Engineer: The target is a bacterial STAS domain-containing protein.

Target sequence: MEETRGLKIVVETESLPKHCVRVYLKGQLTWTSIKQFQMEINRLFASGYHTYEIDLSELTYLDSSGLAAFIPIHEKSREVSGSMKITNPRRLIRQIFVSAHLDCVLDIGPDKGV

Starting binder: QYMALKGMIRLYDRGLLPLMNDEQKRMLDRIKAEFEAFMRKVEGGELSEEEADRQWEEIGDKFHELLQKFDRQLMEAAAAAAQ

The two are predicted to dock like this:
Amino acid sequence: MEETRGLKIVVETESLPKHCVRVYLKGQLTWTSIKQFQMEINRLFASGYHTYEIDLSELTYLDSSGLAAFIPIHEKSREVSGSMKITNPRRLIRQIFVSAHLDCVLDIGPDKGV
Amino acid sequence: QYMALKGMIRLYDRGLLPLMNDEQKRMLDRIKAEFEAFMRKVEGGELSEEEADRQWEEIGDKFHELLQKFDRQLMEAAAAAAQ
Repeated sequence: MEETRGLKIVVETESLPKHCVRVYLKGQLTWTSIKQFQMEINRLFASGYHTYEIDLSELTYLDSSGLAAFIPIHEKSREVSGSMKITNPRRLIRQIFVSAHLDCVLDIGPDKGV
Repeated sequence: QYMALKGMIRLYDRGLLPLMNDEQKRMLDRIKAEFEAFMRKVEGGELSEEEADRQWEEIGDKFHELLQKFDRQLMEAAAAAAQ
């Protein structure tokens, strides 16, 4: 079996309040995949979603490009009276956010499986 | 690429990237200045399409080089903290 190599994005709305969306990021969010992520986020904002839960439970790698991509989403969601929450990061992924001091800027929930 | 550069500029402007050394902060400042100057030229109609594409590619290359250096420092810090 082959591992996930780029980024796979899964969007869920049915179990959530109006204008809310849950986005699952699977695989790797890096310099080469951030455009895919941005395009999907732009589409969701254009569709009227303003509150984001971004689930990282199956994200295996994140570089500084991917890390930085969350800042505009956080800011834009607030501009349209919504919010962004990051959920279920693996331990290393959480530490990347913490090491960049984004844990005091972004709403980051508990680690996966806790 | 615009998303990643905007994010890094905002992190720097807010003082949230303590892992960047002085050289990296100066590089980001230069990249930010180049981007702002580039955008003014585009808005002012001063660049041909070919010139605009070339200048944008050059800015992107500098930003990518900065990210690669920052990635090494960031990953090392995260791994140490995770132990």

Analyst: Every structure and outcome here is computed, with none measured in an experiment.

Engineer: What does M3E+L16A do, in the binder's first helix and the loop after it?

Analyst: Predicted affinity holds about level, so the starting design remains our reference, the best so far. Binder Met3 lies against target Gln38, Ala69 and Pro72, whereas glutamate only grazes Gln38. Binder position 16 hardly reaches the target as leucine or alanine. The contacts don't explain why the lost packing costs so little.

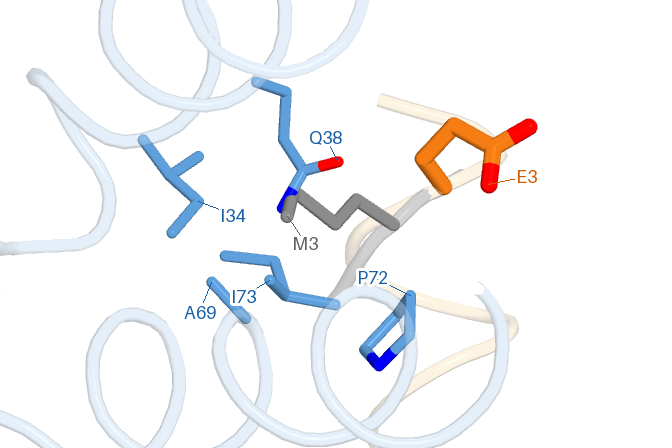
M3E near target Ile34, Gln38, Ala69, Pro72 and Ile73, with the old side chain gray, the new one orange and target residues blue. These views use one predicted model apiece and draw its polar contacts as dashes; some don't hold up in repeat predictions, and the text doesn't count them.

Engineer: And R10K, further along that helix?

Analyst: There is little change in predicted affinity, and the swap is set aside. Like binder Arg10, lysine rests against target Ile71 and forms a salt bridge with Glu75. One long, positive side chain apparently stands in for the other.

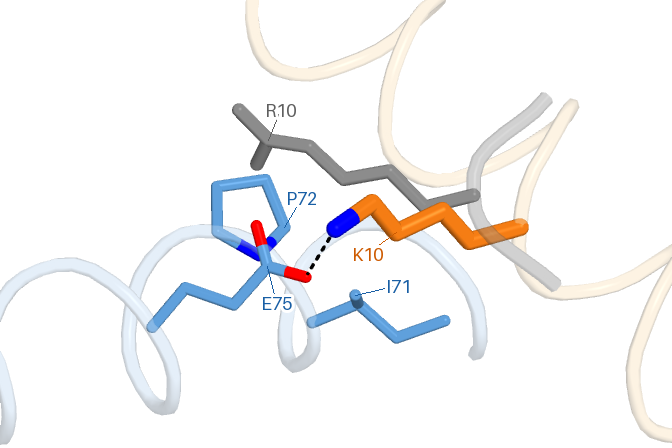
R10K beside target Ile71, Pro72 and Glu75.

Engineer: What about L67A, in the third helix?

Analyst: Predicted affinity is about the same, and the reference keeps Leu67. That leucine contacts target Trp31 and Ser65, while alanine just brushes Ser64. Binder Phe63 and Phe70 also lose their contacts with target Trp31 and Ser64, respectively. Why these losses are tolerated is unclear.

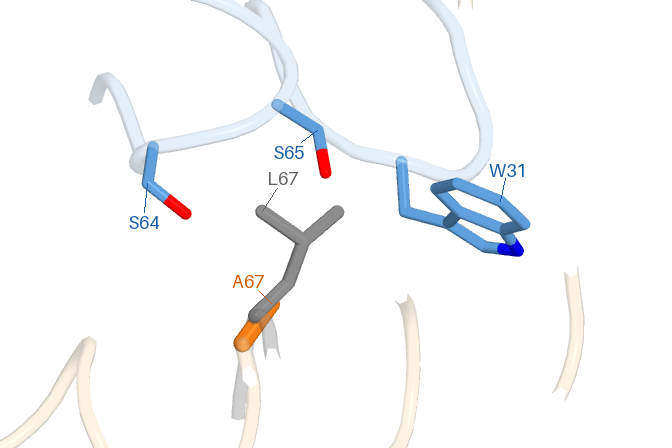
L67A with target Trp31, Ser64 and Ser65.

Engineer: How does R10E+A78E fare?

Analyst: Predicted affinity falls steeply, and the pair is dropped. The binder can't be placed reliably, so its new contacts are unknown. Binder Glu10 might repel target Glu75, and Glu78 might bring an unwelcome charge to where alanine met target Gln95 and Ile96. Neither swap can be blamed alone.

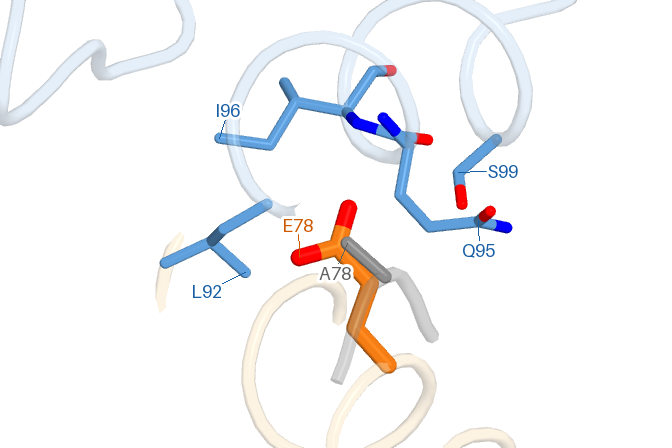
A78E with target Leu92, Gln95, Ile96 and Ser99.

Engineer: What happens with R10N+P18W?

Analyst: The design roughly ties the reference in predicted affinity and doesn't replace it. Binder Arg10 touches target Ile71 and Glu75, and loop residue Pro18 touches target His101, but neither replacement makes a lasting contact. The binder shifts: its Leu11 leaves target Ile71 and Leu102, its Met8 reaches target Trp31 and Ile34, and its Tyr12 hydrogen-bonds to target Ser64. The gains may offset the losses.

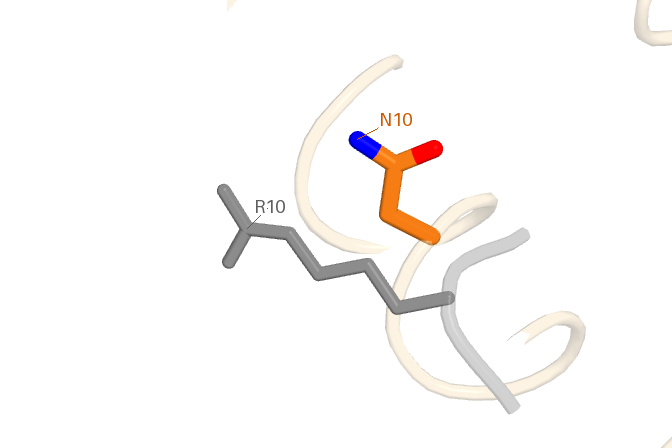
R10N, with the old binder overlaid on the new pose and no target residue near enough to draw.

Engineer: And A78V+A82L, near the end of the third helix?

Analyst: Predicted affinity rises sharply, and this design becomes the reference. Binder Val78 meets target Gln95 and Ile96, as alanine does. Binder Leu82 keeps the contacts with target Arg91 and Gln95, including a backbone hydrogen bond to Arg91. Larger nonpolar side chains probably fit this target helix more snugly, though their shares of the credit can't be separated. Elsewhere a few contacts lapse, and binder Met3 gains a backbone hydrogen bond to target Gln38.

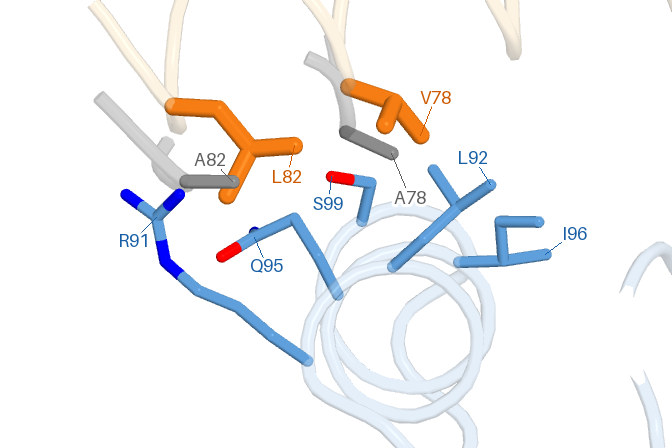
A78V+A82L along target Arg91, Leu92, Gln95, Ile96 and Ser99.

Engineer: From that reference, what does M3S do?

Analyst: It lowers predicted affinity, so Met3 stays. Serine still touches target Gln38 and Pro72 but loses Ile41, Ala69 and the backbone hydrogen bond, and binder Ala4 comes off target Ser65. Serine may be too short for this largely nonpolar patch. Lost packing can't be the whole story, though, since glutamate is tolerated alongside L16A in the starting design.

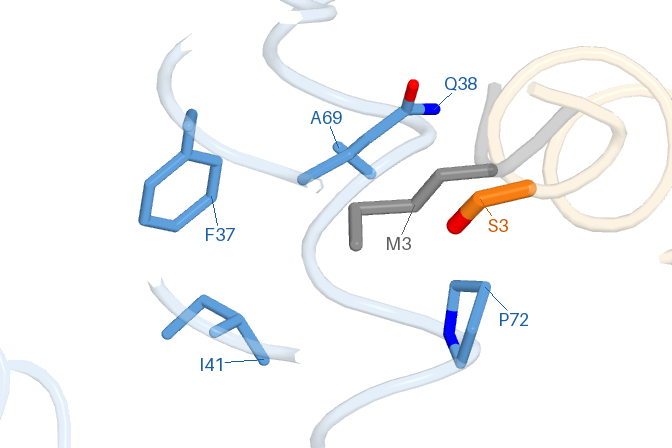
M3S among target Phe37, Gln38, Ile41, Ala69 and Pro72.

Engineer: What about L11I, in the first helix?

Analyst: Predicted affinity falls, and leucine is retained. Isoleucine keeps target Ile71 and Leu102 and adds Ala68, while binder Met3 loses its hydrogen bond to target Gln38. Isoleucine branches closer to the backbone, which may alter how the helix sits.

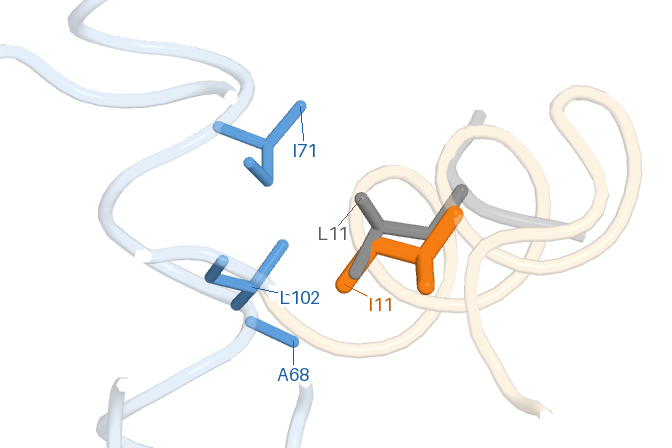
L11I against target Ala68, Ile71 and Leu102.

Engineer: How does V78R compare?

Analyst: A large fall in predicted affinity rules it out. Arginine hydrogen-bonds to the backbone of target Leu92 and still touches Gln95, but gives up valine's contact with Ile96. Binder Met75 and Leu82 also lose packing against target Tyr61 and Arg91, respectively. A long, charged side chain seems ill suited to this close fit.

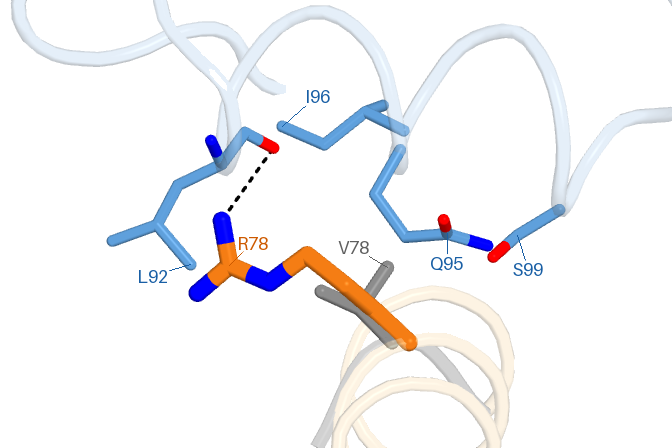
V78R next to target Leu92, Gln95, Ile96 and Ser99.

Engineer: And V78N?

Analyst: Predicted affinity falls heavily here too, so Val78 remains. Asparagine keeps target Gln95 and Ile96 and adds a hydrogen bond to Ser99, but the bonds from binder Met3 to target Gln38 and binder His64 to target Trp31 disappear. Since asparagine is near valine in size, polarity is the likelier problem: one new bond may not repay stripping water from an amide.

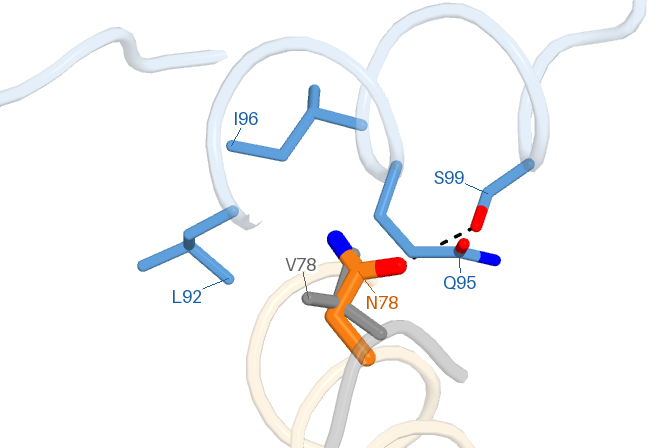
V78N next to target Leu92, Gln95, Ile96 and Ser99.

Engineer: What comes of R10P?

Analyst: Predicted affinity goes down, and the reference is unchanged. Proline loses the salt bridge to target Glu75 and finds no stable partner, while binder Met3 and Ala4 also shed contacts. The R10N+P18W design tolerates losing that bridge, so proline's tendency to disrupt a helix may be the greater cost.

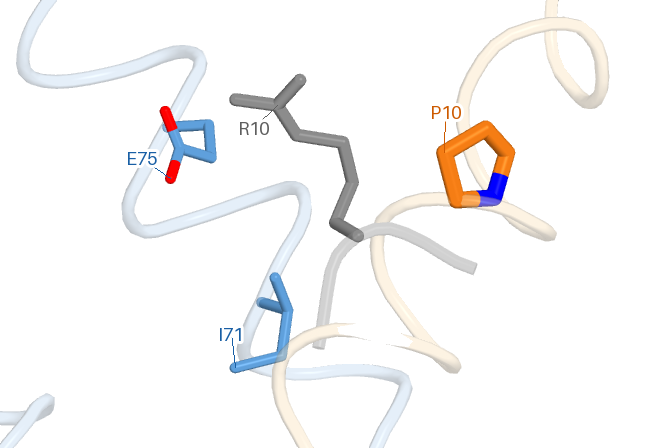
R10P with target Ile71 and Glu75.

Engineer: What does G60D do, in the third helix?

Analyst: It raises predicted affinity, giving a new reference. Binder Gly60 scarcely reaches target Trp31, whereas aspartate lies against it. The benefit may come from that added contact, or from replacing flexible glycine within a helix.

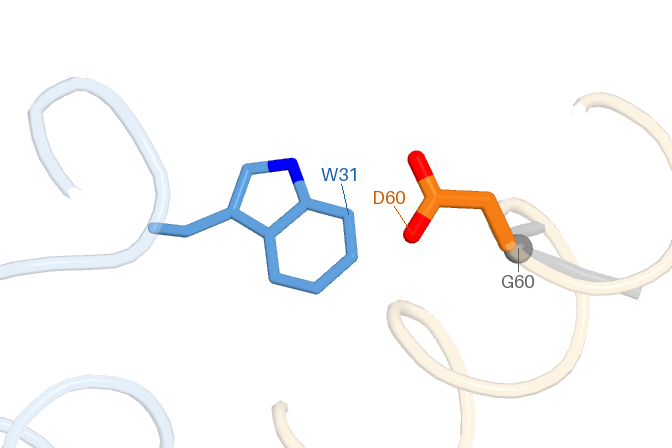
G60D beside target Trp31.

Engineer: How does L11I fare with Asp60 in place?

Analyst: This time predicted affinity falls a long way, and Leu11 again stays. Isoleucine adds target Ala68 to Ile71 and Leu102 as before, and binder Arg10 picks up target Ile71. These contacts don't explain the loss, but two falls suggest that leucine's shape matters.

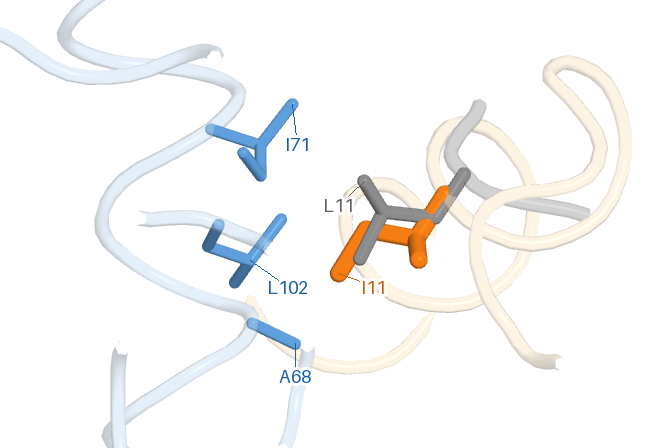
L11I with target Ala68, Ile71 and Leu102.

Engineer: And H64W, one turn along from position 60?

Analyst: Predicted affinity drops sharply, so the swap is discarded. Binder His64 both touches target Trp31 and hydrogen-bonds to it, and tryptophan keeps the contact without the bond. The binder moves, and despite new contacts from its Leu11 and Tyr12, its Met3 leaves target Gln38 and Ala69. The bulkier ring plausibly forces a poorer overall fit.

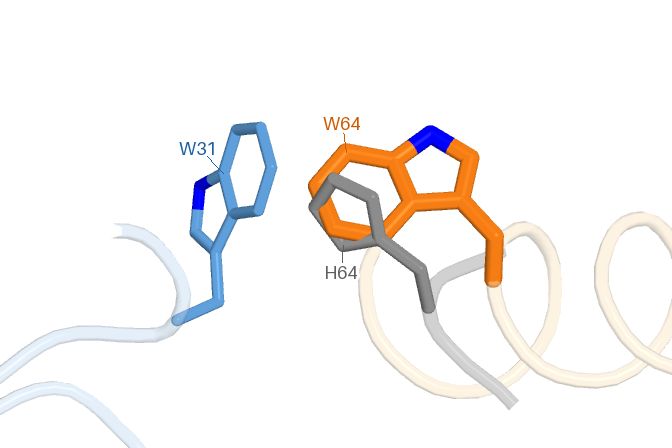
H64W beside target Trp31.

Engineer: What about A81S, near the binder's C-terminus?

Analyst: Predicted affinity barely moves, and alanine is kept. Both side chains touch target Gln95, so the added hydroxyl appears to make little difference.

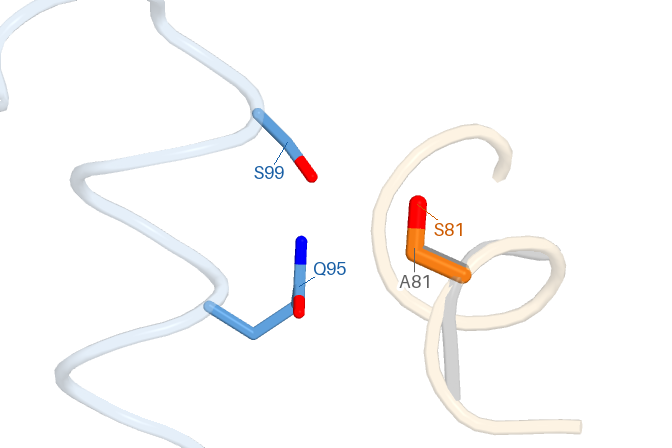
A81S near target Gln95 and Ser99.

Engineer: How does M3F compare?

Analyst: It leaves predicted affinity about even, so the reference stands. Phenylalanine keeps methionine's contacts with target Gln38, Ile41, Ala69, Pro72 and Ile73, along with the backbone hydrogen bond, and also reaches Asn42. The patch seems to accept either large nonpolar side chain.

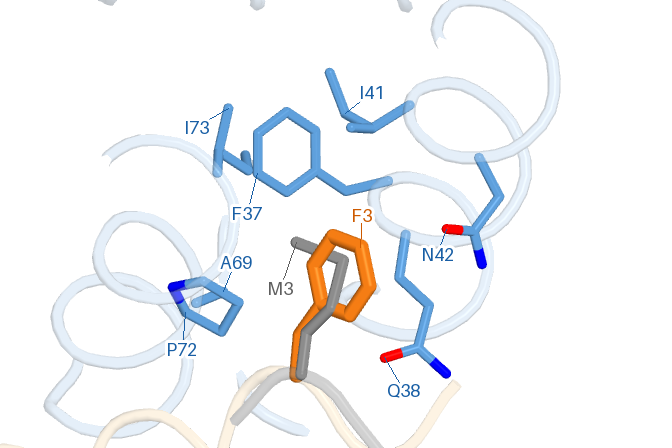
M3F among target Phe37, Gln38, Ile41, Asn42, Ala69, Pro72 and Ile73.

Engineer: Which design is best overall?

Analyst: The one carrying G60D+A78V+A82L, whose predicted affinity is far above the start's and whose interface is modelled with confidence.

Its sequence: QYMALKGMIRLYDRGLLPLMNDEQKRMLDRIKAEFEAFMRKVEGGELSEEEADRQWEEIDDKFHELLQKFDRQLMEAVAAALQ

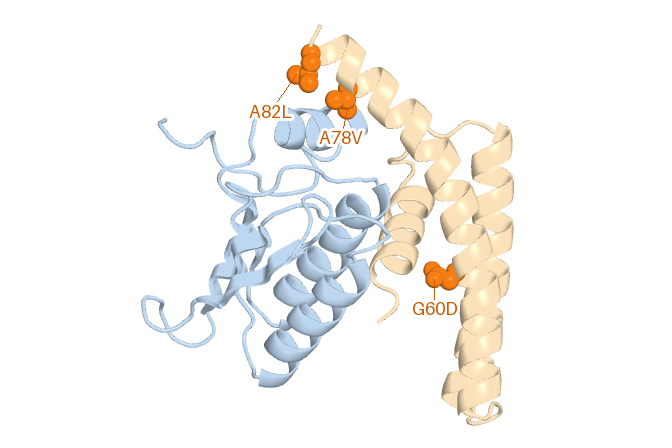
The whole final complex, with the target pale blue, the binder pale orange and the G60D+A78V+A82L side chains as orange spheres.

Engineer: So what does this target want from a binder?

Analyst: The predictions favor two helices with well-fitted, mostly nonpolar faces. The largest gain comes from binder Val78 and Leu82 together, against target Arg91, Leu92, Gln95 and Ile96. Around target Trp31, they favor aspartate over glycine at binder position 60 and a hydrogen-bonding histidine at 64. On the binder's first helix, they favor leucine at 11, facing target Ile71 and Leu102, and methionine or phenylalanine at 3, facing target Ile41, Ala69 and Pro72. Arginine or lysine at binder position 10 pairs with target Glu75, though that bridge seems dispensable. Alanine at 67 and serine at 81 are tolerated.

In the binder, the predictions argue against charged or polar residues at 78, isoleucine at 11, tryptophan at 64, proline at 10 and serine at 3. Several of those swaps add a contact or hydrogen bond and still lower predicted affinity, so each side chain needs judging by how the whole interface responds.